Learning a hydrolase surface: what a small binder needs

The target is a HAD-IA family hydrolase from an Actinomycetota bacterium, and the sequence shown may be only one domain of it. HAD enzymes form a large superfamily, many of whose members remove phosphate groups.

Target sequence: MSPDITAVAFDFGGPVLVTPFERLRWLERQLQLPEMRLDWRGPFDSHGDPLWRQLQARQITERDYWHRRAEEVAEHTGGSTPRELFGSLYSGPAEQFVRPEAVTFLDAVHDLGLATAIFTNDLRDFQGEEWARRIPFIQAVDIIVDGSITGVLKPDPQSYALLIAALDRKPAEILYIDDQPFNVEAGRDAGLIAVWFDVTEPEESYQRARDIITRGG

The site combines several kinds of surface. A target strand, Ile143 to Val145, offers exposed backbone and greasy side chains. Beside it lie Ile149, Thr150 and Val152, then a helical patch running from Gln158 through Ala161 and Leu162 to Ala165 and Ala166. At one edge sit charged residues, Arg63, Arg124 and Asp125.

The binder is a 94-residue miniprotein.

Starting binder sequence: MSEEKFEELVEKARKLREMLEEGADEEEISELAKEVIEDVLELDEEEKEELKERLGFLVAPIERKGGKKDAVVLDPNDNSPEAALVKPPKEEEQ

Predicted starting complex, target first:
Amino acid sequence: MSPDITAVAFDFGGPVLVTPFERLRWLERQLQLPEMRLDWRGPFDSHGDPLWRQLQARQITERDYWHRRAEEVAEHTGGSTPRELFGSLYSGPAEQFVRPEAVTFLDAVHDLGLATAIFTNDLRDFQGEEWARRIPFIQAVDIIVDGSITGVLKPDPQSYALLIAALDRKPAEILYIDDQPFNVEAGRDAGLIAVWFDVTEPEESYQRARDIITRGG
Amino acid sequence: MSEEKFEELVEKARKLREMLEEGADEEEISELAKEVIEDVLELDEEEKEELKERLGFLVAPIERKGGKKDAVVLDPNDNSPEAALVKPPKEEEQ
């Protein structure tokens, strides 16, 4: 019998934000590029994205992947780092890039009195503090564990130890949601109740998470 | 960060861990933690790695709802789920 869940930790990009791959047409418009110029496939067609496959094989890091993609459009964003790329990707109204399914799930989590965290590698570095302060989902969670601040990234076991300590919960009481399989595996190794978020099926993914937090209840 | 401020940060972080291990006064621990957090937030990636190497343990700022920050102190070689969570003192109203 699994212990009751008392806290939920969200990876930010993917489970909460729509992926960059879902925002390519928006990015093209922001950068004044022709429609369909960008063909980054990521998890939607990993066979067509050799760089993404290298990430999944852990031959490069997630930071390496996004730095490489940022370099590809650097002449259009005005910089060669993920900060410029993500600034263009996640511009405009938050309602267009924050998943409504995530908001609905967060409300359910709060209605049950569970603690909430964002557990992410690059929020400050990729998005900036000022952008983050304006996002209602970020405003609503209890804590943020951000690798760009802590200096320790998923899937390093120390990052999970930080999350566990920050929530002040037993690992088995924490539901952890992440779209990267290698991060989910590391979360399970740390004792978390880790579930994989399928970015192609956000509603179904959050239904599975809901089943977990209500069955203990 | 200047070399002088970095060395002061190393000393403050060591003192913070010592105080936690000794069970020092919570208010004093919280006040030192606030200073340490402020300094760590100024570090770039290379300086964060250097600090971790110099200390032999991790001091990590964690953001709370409303913008307040706590510190977590972890031994990087300890797989224990136990860690010291240190909350800085509340800011006074002006």

In the starting model, binder strand 1 (Leu58 to Arg64) lies along the target strand, and binder Glu63 shares a backbone-to-backbone hydrogen bond with target Ile144. Binder Val72 and Leu74, on strand 2, cover the helical patch. Binder helix 3 brings Glu45, Lys48 and Lys52 to the more polar edge.

All structures and all changes in binding here are computed, not measured. Each variant is compared with the current lead and replaces it only if it is predicted to bind better. Mutations listed together are made together.

1. I wonder if you could help me understand the effect of Arg17→Lys and Lys68→Gln on how well the binder recognises the target. Arg17 is on helix 1 and Lys68 on strand 2, and neither has a steady contact with the target. Result: recognition is predicted to improve, and this variant becomes the current lead. The new Lys17 and Gln68 also make no steady contact, and the modelled salt bridge from binder Glu45 to target Arg63 disappears. The contacts therefore don't explain the gain.

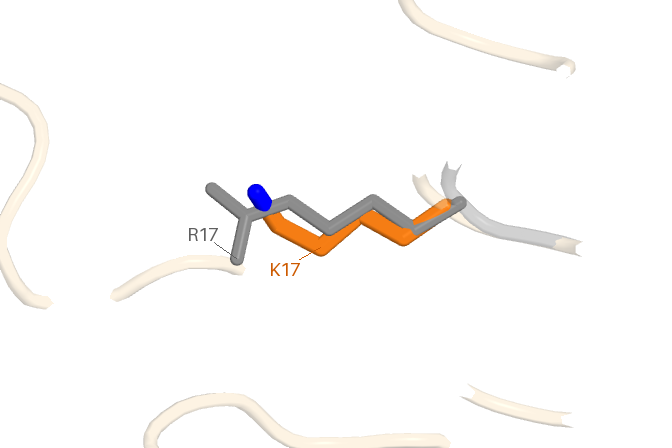
Close-up of Arg17→Lys, with the old side chain gray and the new one orange; target residues are drawn in blue in these views, but none is close enough to appear here. Here and below, any dashes link polar atoms that lie close in one sampled model; some don't hold up in repeat predictions, and the text doesn't count them.

2. After Glu45→His and Leu58→Tyr, does the binder bind the target more or less avidly? Glu45, on helix 3, sits near target Asp125, a like charge. Leu58, on strand 1, packs against target Val152 and Leu162. Result: less avidly, according to the prediction, so the lead stays. His45 has no steady contact, and Tyr58 keeps Val152 but loses Leu162. A bulkier, more polar ring may suit this greasy spot less well than leucine, though the two mutations can't be separated.

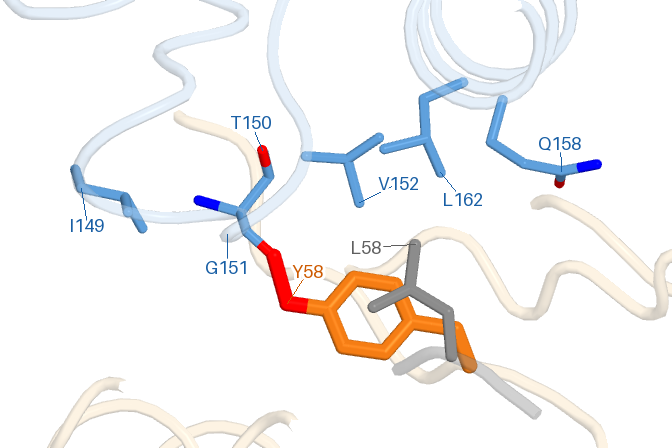
Close-up of Leu58→Tyr, with target residues Val152, Gln158 and Leu162 among those drawn.

3. What do Leu58→Val, Glu63→Asp and Pro76→Leu do to the binder's affinity for the target? Leu58 packs on target Val152 and Leu162. Glu63 pairs with target Ile144 through its backbone and also rests its side chain there. Pro76, in a loop, only grazes target Gln158. Result: nothing meaningful; predicted affinity holds steady, and the lead is unchanged. Val58 keeps Val152 but not Leu162, Asp63 keeps both kinds of contact with Ile144, and Leu76 now packs on Gln158. The small losses and gains may roughly cancel.

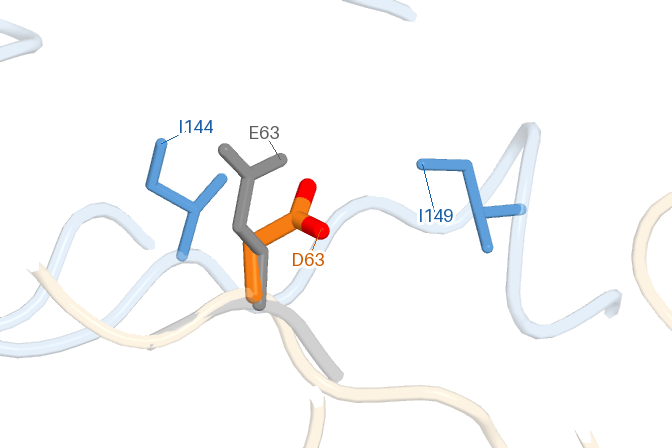
Close-up of Glu63→Asp, with target residues Ile144 and Ile149 drawn.

4. Characterise the effect of Leu41→Val and Ile62→Gly on binding to the target. Leu41, on helix 2, lightly touches target Arg124 and Ile149. Ile62, in the middle of strand 1, packs on target Ala166. Result: strongly unfavourable; binding is predicted to suffer badly, and the lead stays. The model no longer settles on a reliable docked arrangement, so new contacts can't be read. Glycine has no side chain to fill the space isoleucine occupied, which is a plausible cause, but Leu41→Val came with it.

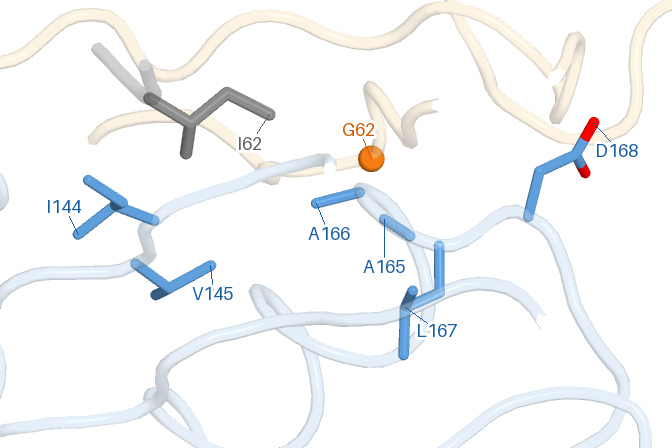
Close-up of Ile62→Gly, the variant laid onto the earlier design's pose, with target residues Ile144, Val145 and Ala166 among those drawn.

5. Statement: Ala60→Thr and Leu74→Trp would impair recognition of the target. True? Ala60, on strand 1, packs on target Thr150 and Leu162. Leu74, on strand 2, packs on target Gln158, Ala161 and Leu162. Result: true, recognition is predicted to be heavily impaired, and the lead stays. Thr60 keeps its contacts, but Trp74 loses Ala161. Elsewhere, binder Leu58 comes away from Val152 and Arg64 from Ile143. Tryptophan is much larger than leucine and may disturb the fit around it.

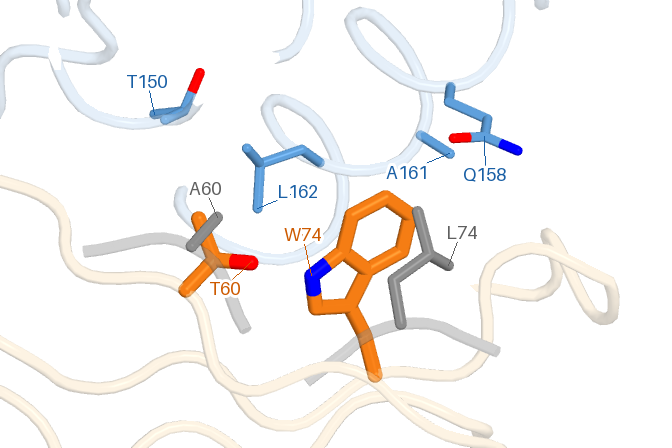
Close-up of Leu74→Trp and Ala60→Thr, with target residues Thr150, Gln158, Ala161 and Leu162 drawn.

6. Does the binder bind the target better with Leu58→Phe, Leu74→Pro and Leu85→Gln? Leu58 covers target Val152 and Leu162, and Leu74 covers Gln158, Ala161 and Leu162. Leu85, on strand 3, makes slight contact with Ala166. Result: no, much worse by prediction, and the lead stays. Again no dependable docked arrangement emerges. Proline fits poorly within a strand, so Leu74→Pro is a reasonable suspect, but all three mutations arrived together.

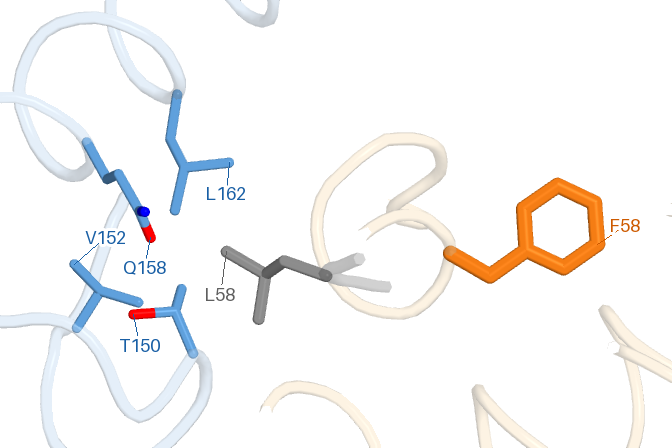
Close-up of Leu58→Phe, the variant laid onto the earlier design's pose, with target residues Thr150, Val152, Gln158 and Leu162 drawn.

7. How do Val72→Gln, Pro76→Arg and Ala83→Ile affect the binder's recognition of the target? Val72, on strand 2, packs on target Leu162, Ala165 and Ala166. Pro76 grazes Gln158, and Ala83, on strand 3, grazes Ala165. Result: recognition is predicted to suffer severely, so the lead is kept. The docked arrangement is again unreliable. Placing a polar glutamine against leucine and alanines may be costly, though the variant doesn't isolate it.

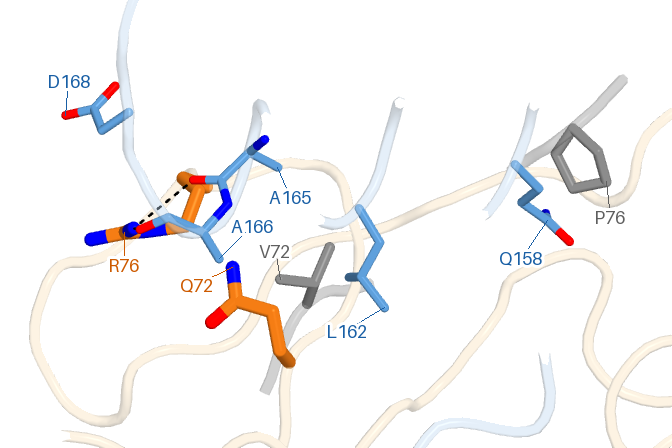
Close-up of Val72→Gln and Pro76→Arg, with target residues Gln158, Leu162, Ala165 and Ala166 among those drawn.

8. After Lys48→Glu, Ala83→Leu and Leu85→Ile, is the binder more or less avid for the target? Lys48, on helix 3, hydrogen-bonds through its side chain to the backbone of target Ser148 and Ile149, yet lies near Arg124, a like charge. Ala83 and Leu85 have only slight contacts, with Ala165 and Ala166 respectively. Result: apparently neither; predicted binding is about the same, and the lead stays. Glu48 and Ile85 make no steady contact, while Leu83 lightly touches Ala165 and Ala166. Losing the hydrogen bonds may be offset by removing the like charge near Arg124.

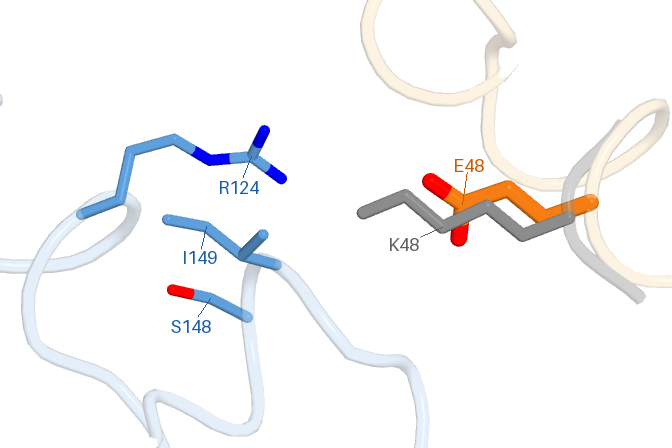
Close-up of Lys48→Glu, with target residues Arg124, Ser148 and Ile149 drawn.

9. What do Leu58→Met, Pro61→Val and Glu63→Thr do to the binder's affinity for the target? All three positions are on strand 1. Leu58 packs on target Val152 and Leu162, Pro61 on Ile149, and Glu63 on Ile144, which it also pairs with through its backbone. Result: nothing meaningful; affinity is predicted to hold, and so does the lead. Met58 keeps both contacts and adds Gln158, Val61 touches Ile149 and Thr150 only lightly, and Thr63 keeps just the backbone hydrogen bond. Methionine is another flexible, greasy side chain, which may be why it is tolerated.

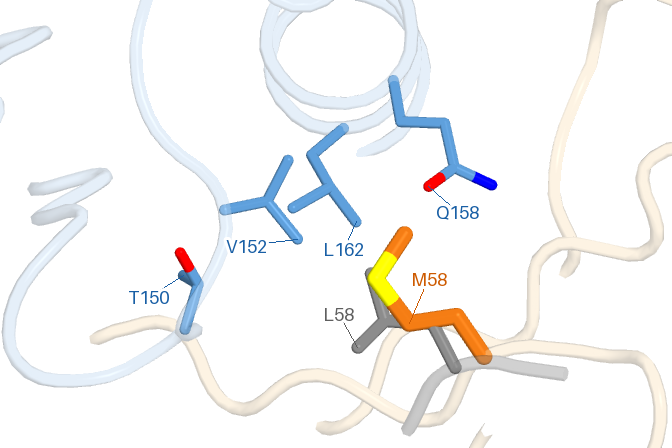
Close-up of Leu58→Met, with target residues Thr150, Val152, Gln158 and Leu162 drawn.

10. Characterise the effect of Glu45→Asp, Asn77→Ser and Pro88→Leu on binding to the target. Glu45 lies near target Asp125 and, in the current lead, has no salt bridge. Asn77 and Pro88, both in loops, have no steady contact. Result: favourable; binding is predicted to improve, and this variant becomes the current lead. Asp45 forms a salt bridge with target Arg63 while staying near Asp125. Ser77 and Leu88 still touch nothing steadily. The new charge pairing may help, but the other two changes can't be ruled out.

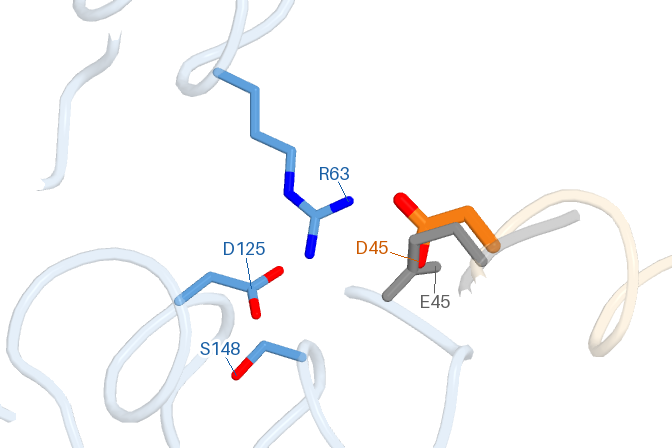
Close-up of Glu45→Asp, with target residues Arg63, Asp125 and Ser148 drawn.

11. Statement: Lys52→Thr and Glu63→Asp would impair recognition of the target. True? Lys52, on helix 3, lightly touches target Val152, Asp156 and Gln158. Glu63 packs on Ile144 and shares the backbone hydrogen bond with it. Result: not true; recognition is predicted to stay about the same, and the lead is unchanged. Thr52 makes no steady contact, and Asp63 keeps only the backbone hydrogen bond. The lost side-chain contacts were perhaps worth little.

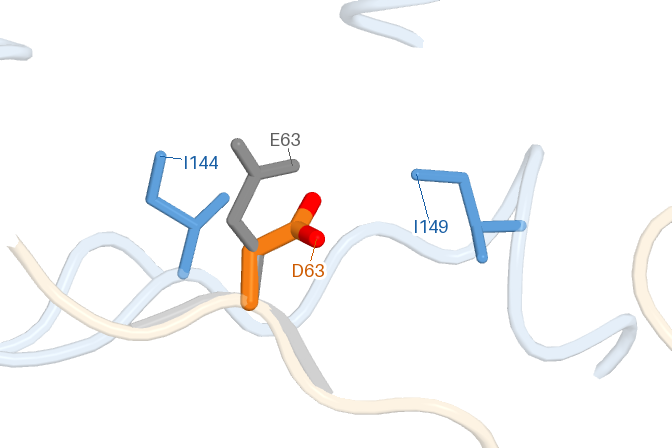
Close-up of Glu63→Asp, with target residues Ile144 and Ile149 drawn.

12. Does the binder bind the target better with Leu58→Phe, Lys65→Arg and Leu74→Met? Leu58 packs on target Val152 and Leu162, and Leu74 on Gln158, Ala161 and Leu162. Lys65, in the loop after strand 1, packs on Ala140 and Asp142 and pairs with Asp142 through its backbone. Result: no, worse by prediction, and the lead stays. Yet Arg65 gains a salt bridge with Asp142 and hydrogen bonds to the backbone of Ala140 and Val141, and Met74 keeps all its contacts. Phe58 swaps Leu162 for Gln158. That lost greasy contact may matter, but the contacts as a whole don't settle the question.

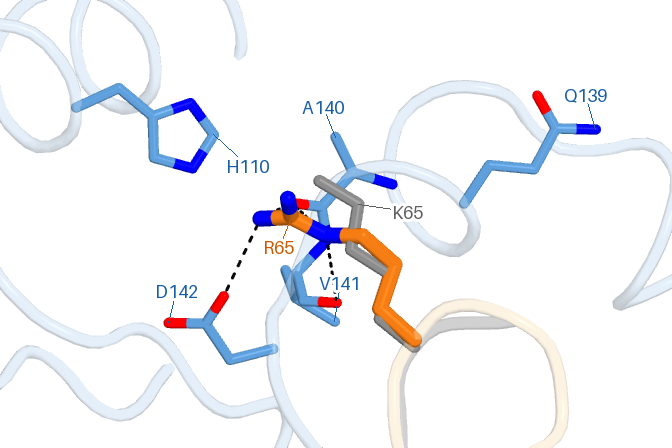
Close-up of Lys65→Arg, with target residues Gln139, Ala140, Val141 and Asp142 among those drawn.

13. How do Glu63→Lys, Lys65→Phe and Leu74→Val change the binder's recognition of the target? Glu63 packs on and pairs with target Ile144, Lys65 packs on Ala140 and Asp142, and Leu74 covers Gln158, Ala161 and Leu162. Result: recognition is predicted to suffer greatly, so the lead is kept. Lys63 gains a salt bridge with Glu129, and both backbone pairings survive. Phe65 packs on Gln139 and Asp142, while Val74 loses Ala161. The contacts don't account for so large a drop.

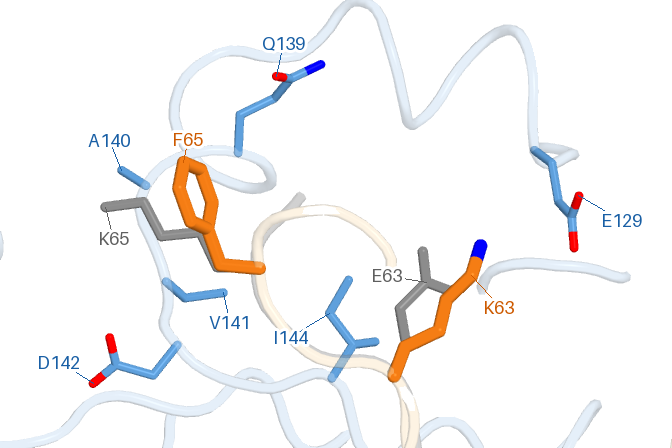
Close-up of Lys65→Phe and Glu63→Lys, with target residues Glu129, Gln139, Asp142 and Ile144 among those drawn.

14. After Glu49→Lys, Lys69→Tyr and Ala71→Leu, does the binder bind the target more or less avidly? Glu49 is on helix 3, and Lys69 and Ala71 are on strand 2. None has a steady contact. Result: more avidly, the prediction says, and this variant becomes the current lead. Tyr69 now packs on target Ile149, while Lys49 and Leu71 still make no steady contact. Nearby, binder Ile62 gains Ile143 and Leu85 packs on Ala166. An aromatic ring against isoleucine is a sensible source of the gain, though not one this variant isolates.

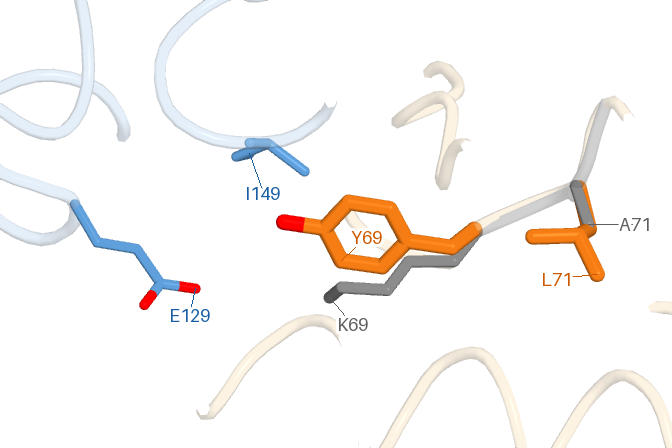
Close-up of Lys69→Tyr and Ala71→Leu, with target residues Glu129 and Ile149 drawn.

15. What do Asp45→Val, Val72→Ala and Pro76→Arg do to the binder's affinity for the target? Asp45 holds the salt bridge with target Arg63, Val72 packs on Leu162, Ala165 and Ala166, and Pro76 grazes Gln158. Result: they lower it, by prediction, and the lead stays. Val45 only brushes Arg63 and Asp125, Ala72 only brushes Leu162, and Arg76 does no more than the proline did. Lost charge pairing and lost greasy surface may both contribute.

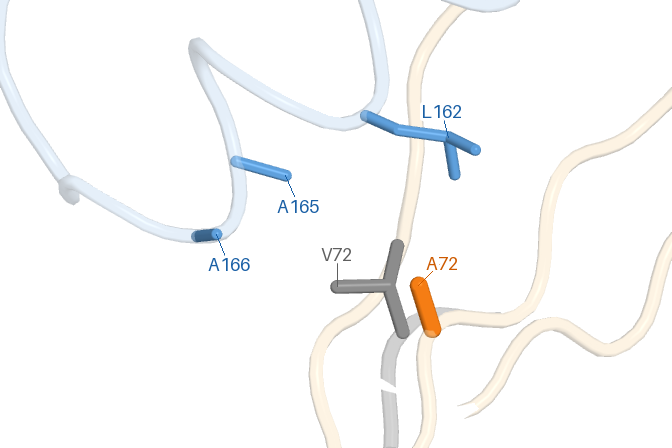
Close-up of Val72→Ala, with target residues Leu162, Ala165 and Ala166 drawn.

16. Characterise the effect of Glu7→Lys, Lys65→Gly and Ala83→Ser on binding to the target. Glu7, on helix 1, has no steady contact. Lys65 packs on target Ala140 and Asp142 and pairs with Asp142 through its backbone, and Ala83 grazes Ala165. Result: neutral; binding is predicted to be about the same, and the lead stays. Gly65 barely meets Asp142 and loses the backbone hydrogen bond, Ser83 still grazes Ala165, and Lys7 touches nothing steadily. The contacts of Lys65 may therefore add little.

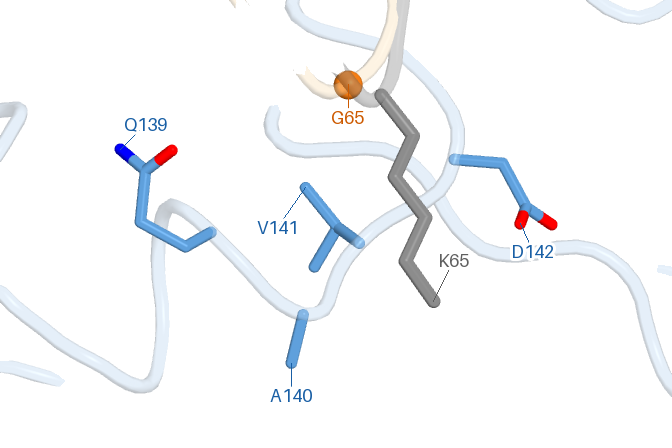
Close-up of Lys65→Gly, with target residues Gln139, Ala140, Val141 and Asp142 drawn.

The best design overall is the lead set by variant 14, and it is predicted to bind far better than the starting design.

Final binder sequence: MSEEKFEELVEKARKLKEMLEEGADEEEISELAKEVIEDVLELDDEEKKELKERLGFLVAPIERKGGQYDLVVLDPSDNSPEAALVKLPKEEEQ

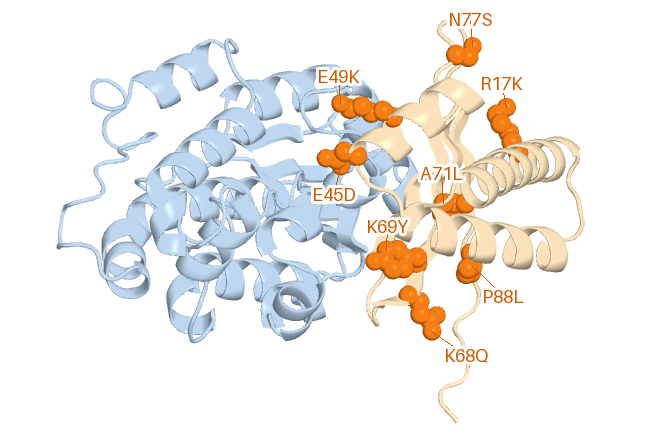
The whole final complex, with the target pale blue, the binder pale orange and the side chains that differ from the start shown as orange spheres.

What does this target want from a binder? The predictions favor a greasy core. Binder Ile62, Val72 and Leu74 cover target Ile143, Val145 and the helical patch, and every variant that changed any of them is predicted to be worse, though always alongside other mutations. Keep them medium-sized and nonpolar; avoid glycine at 62, glutamine or alanine at 72, and tryptophan or proline at 74. At 58, valine and methionine appear in variants that hold steady, whereas phenylalanine and tyrosine appear only in ones that lose.

At 45, an acid facing target Arg63 looks best, with aspartate favored over glutamate; histidine and valine both came with losses. At 69, tyrosine against target Ile149 is promising.

Other positions look forgiving. At 63, the backbone pairing with target Ile144 persists through every substitution, and aspartate or threonine is tolerated. Lys48, Lys52 and Lys65 can each be replaced in some variant without a predicted loss, so their polar contacts seem secondary. Finally, a new contact is no guarantee: arginine at 65 and lysine at 63 both gain salt bridges in variants predicted to bind worse. Protect the greasy core before adding charge at the edges.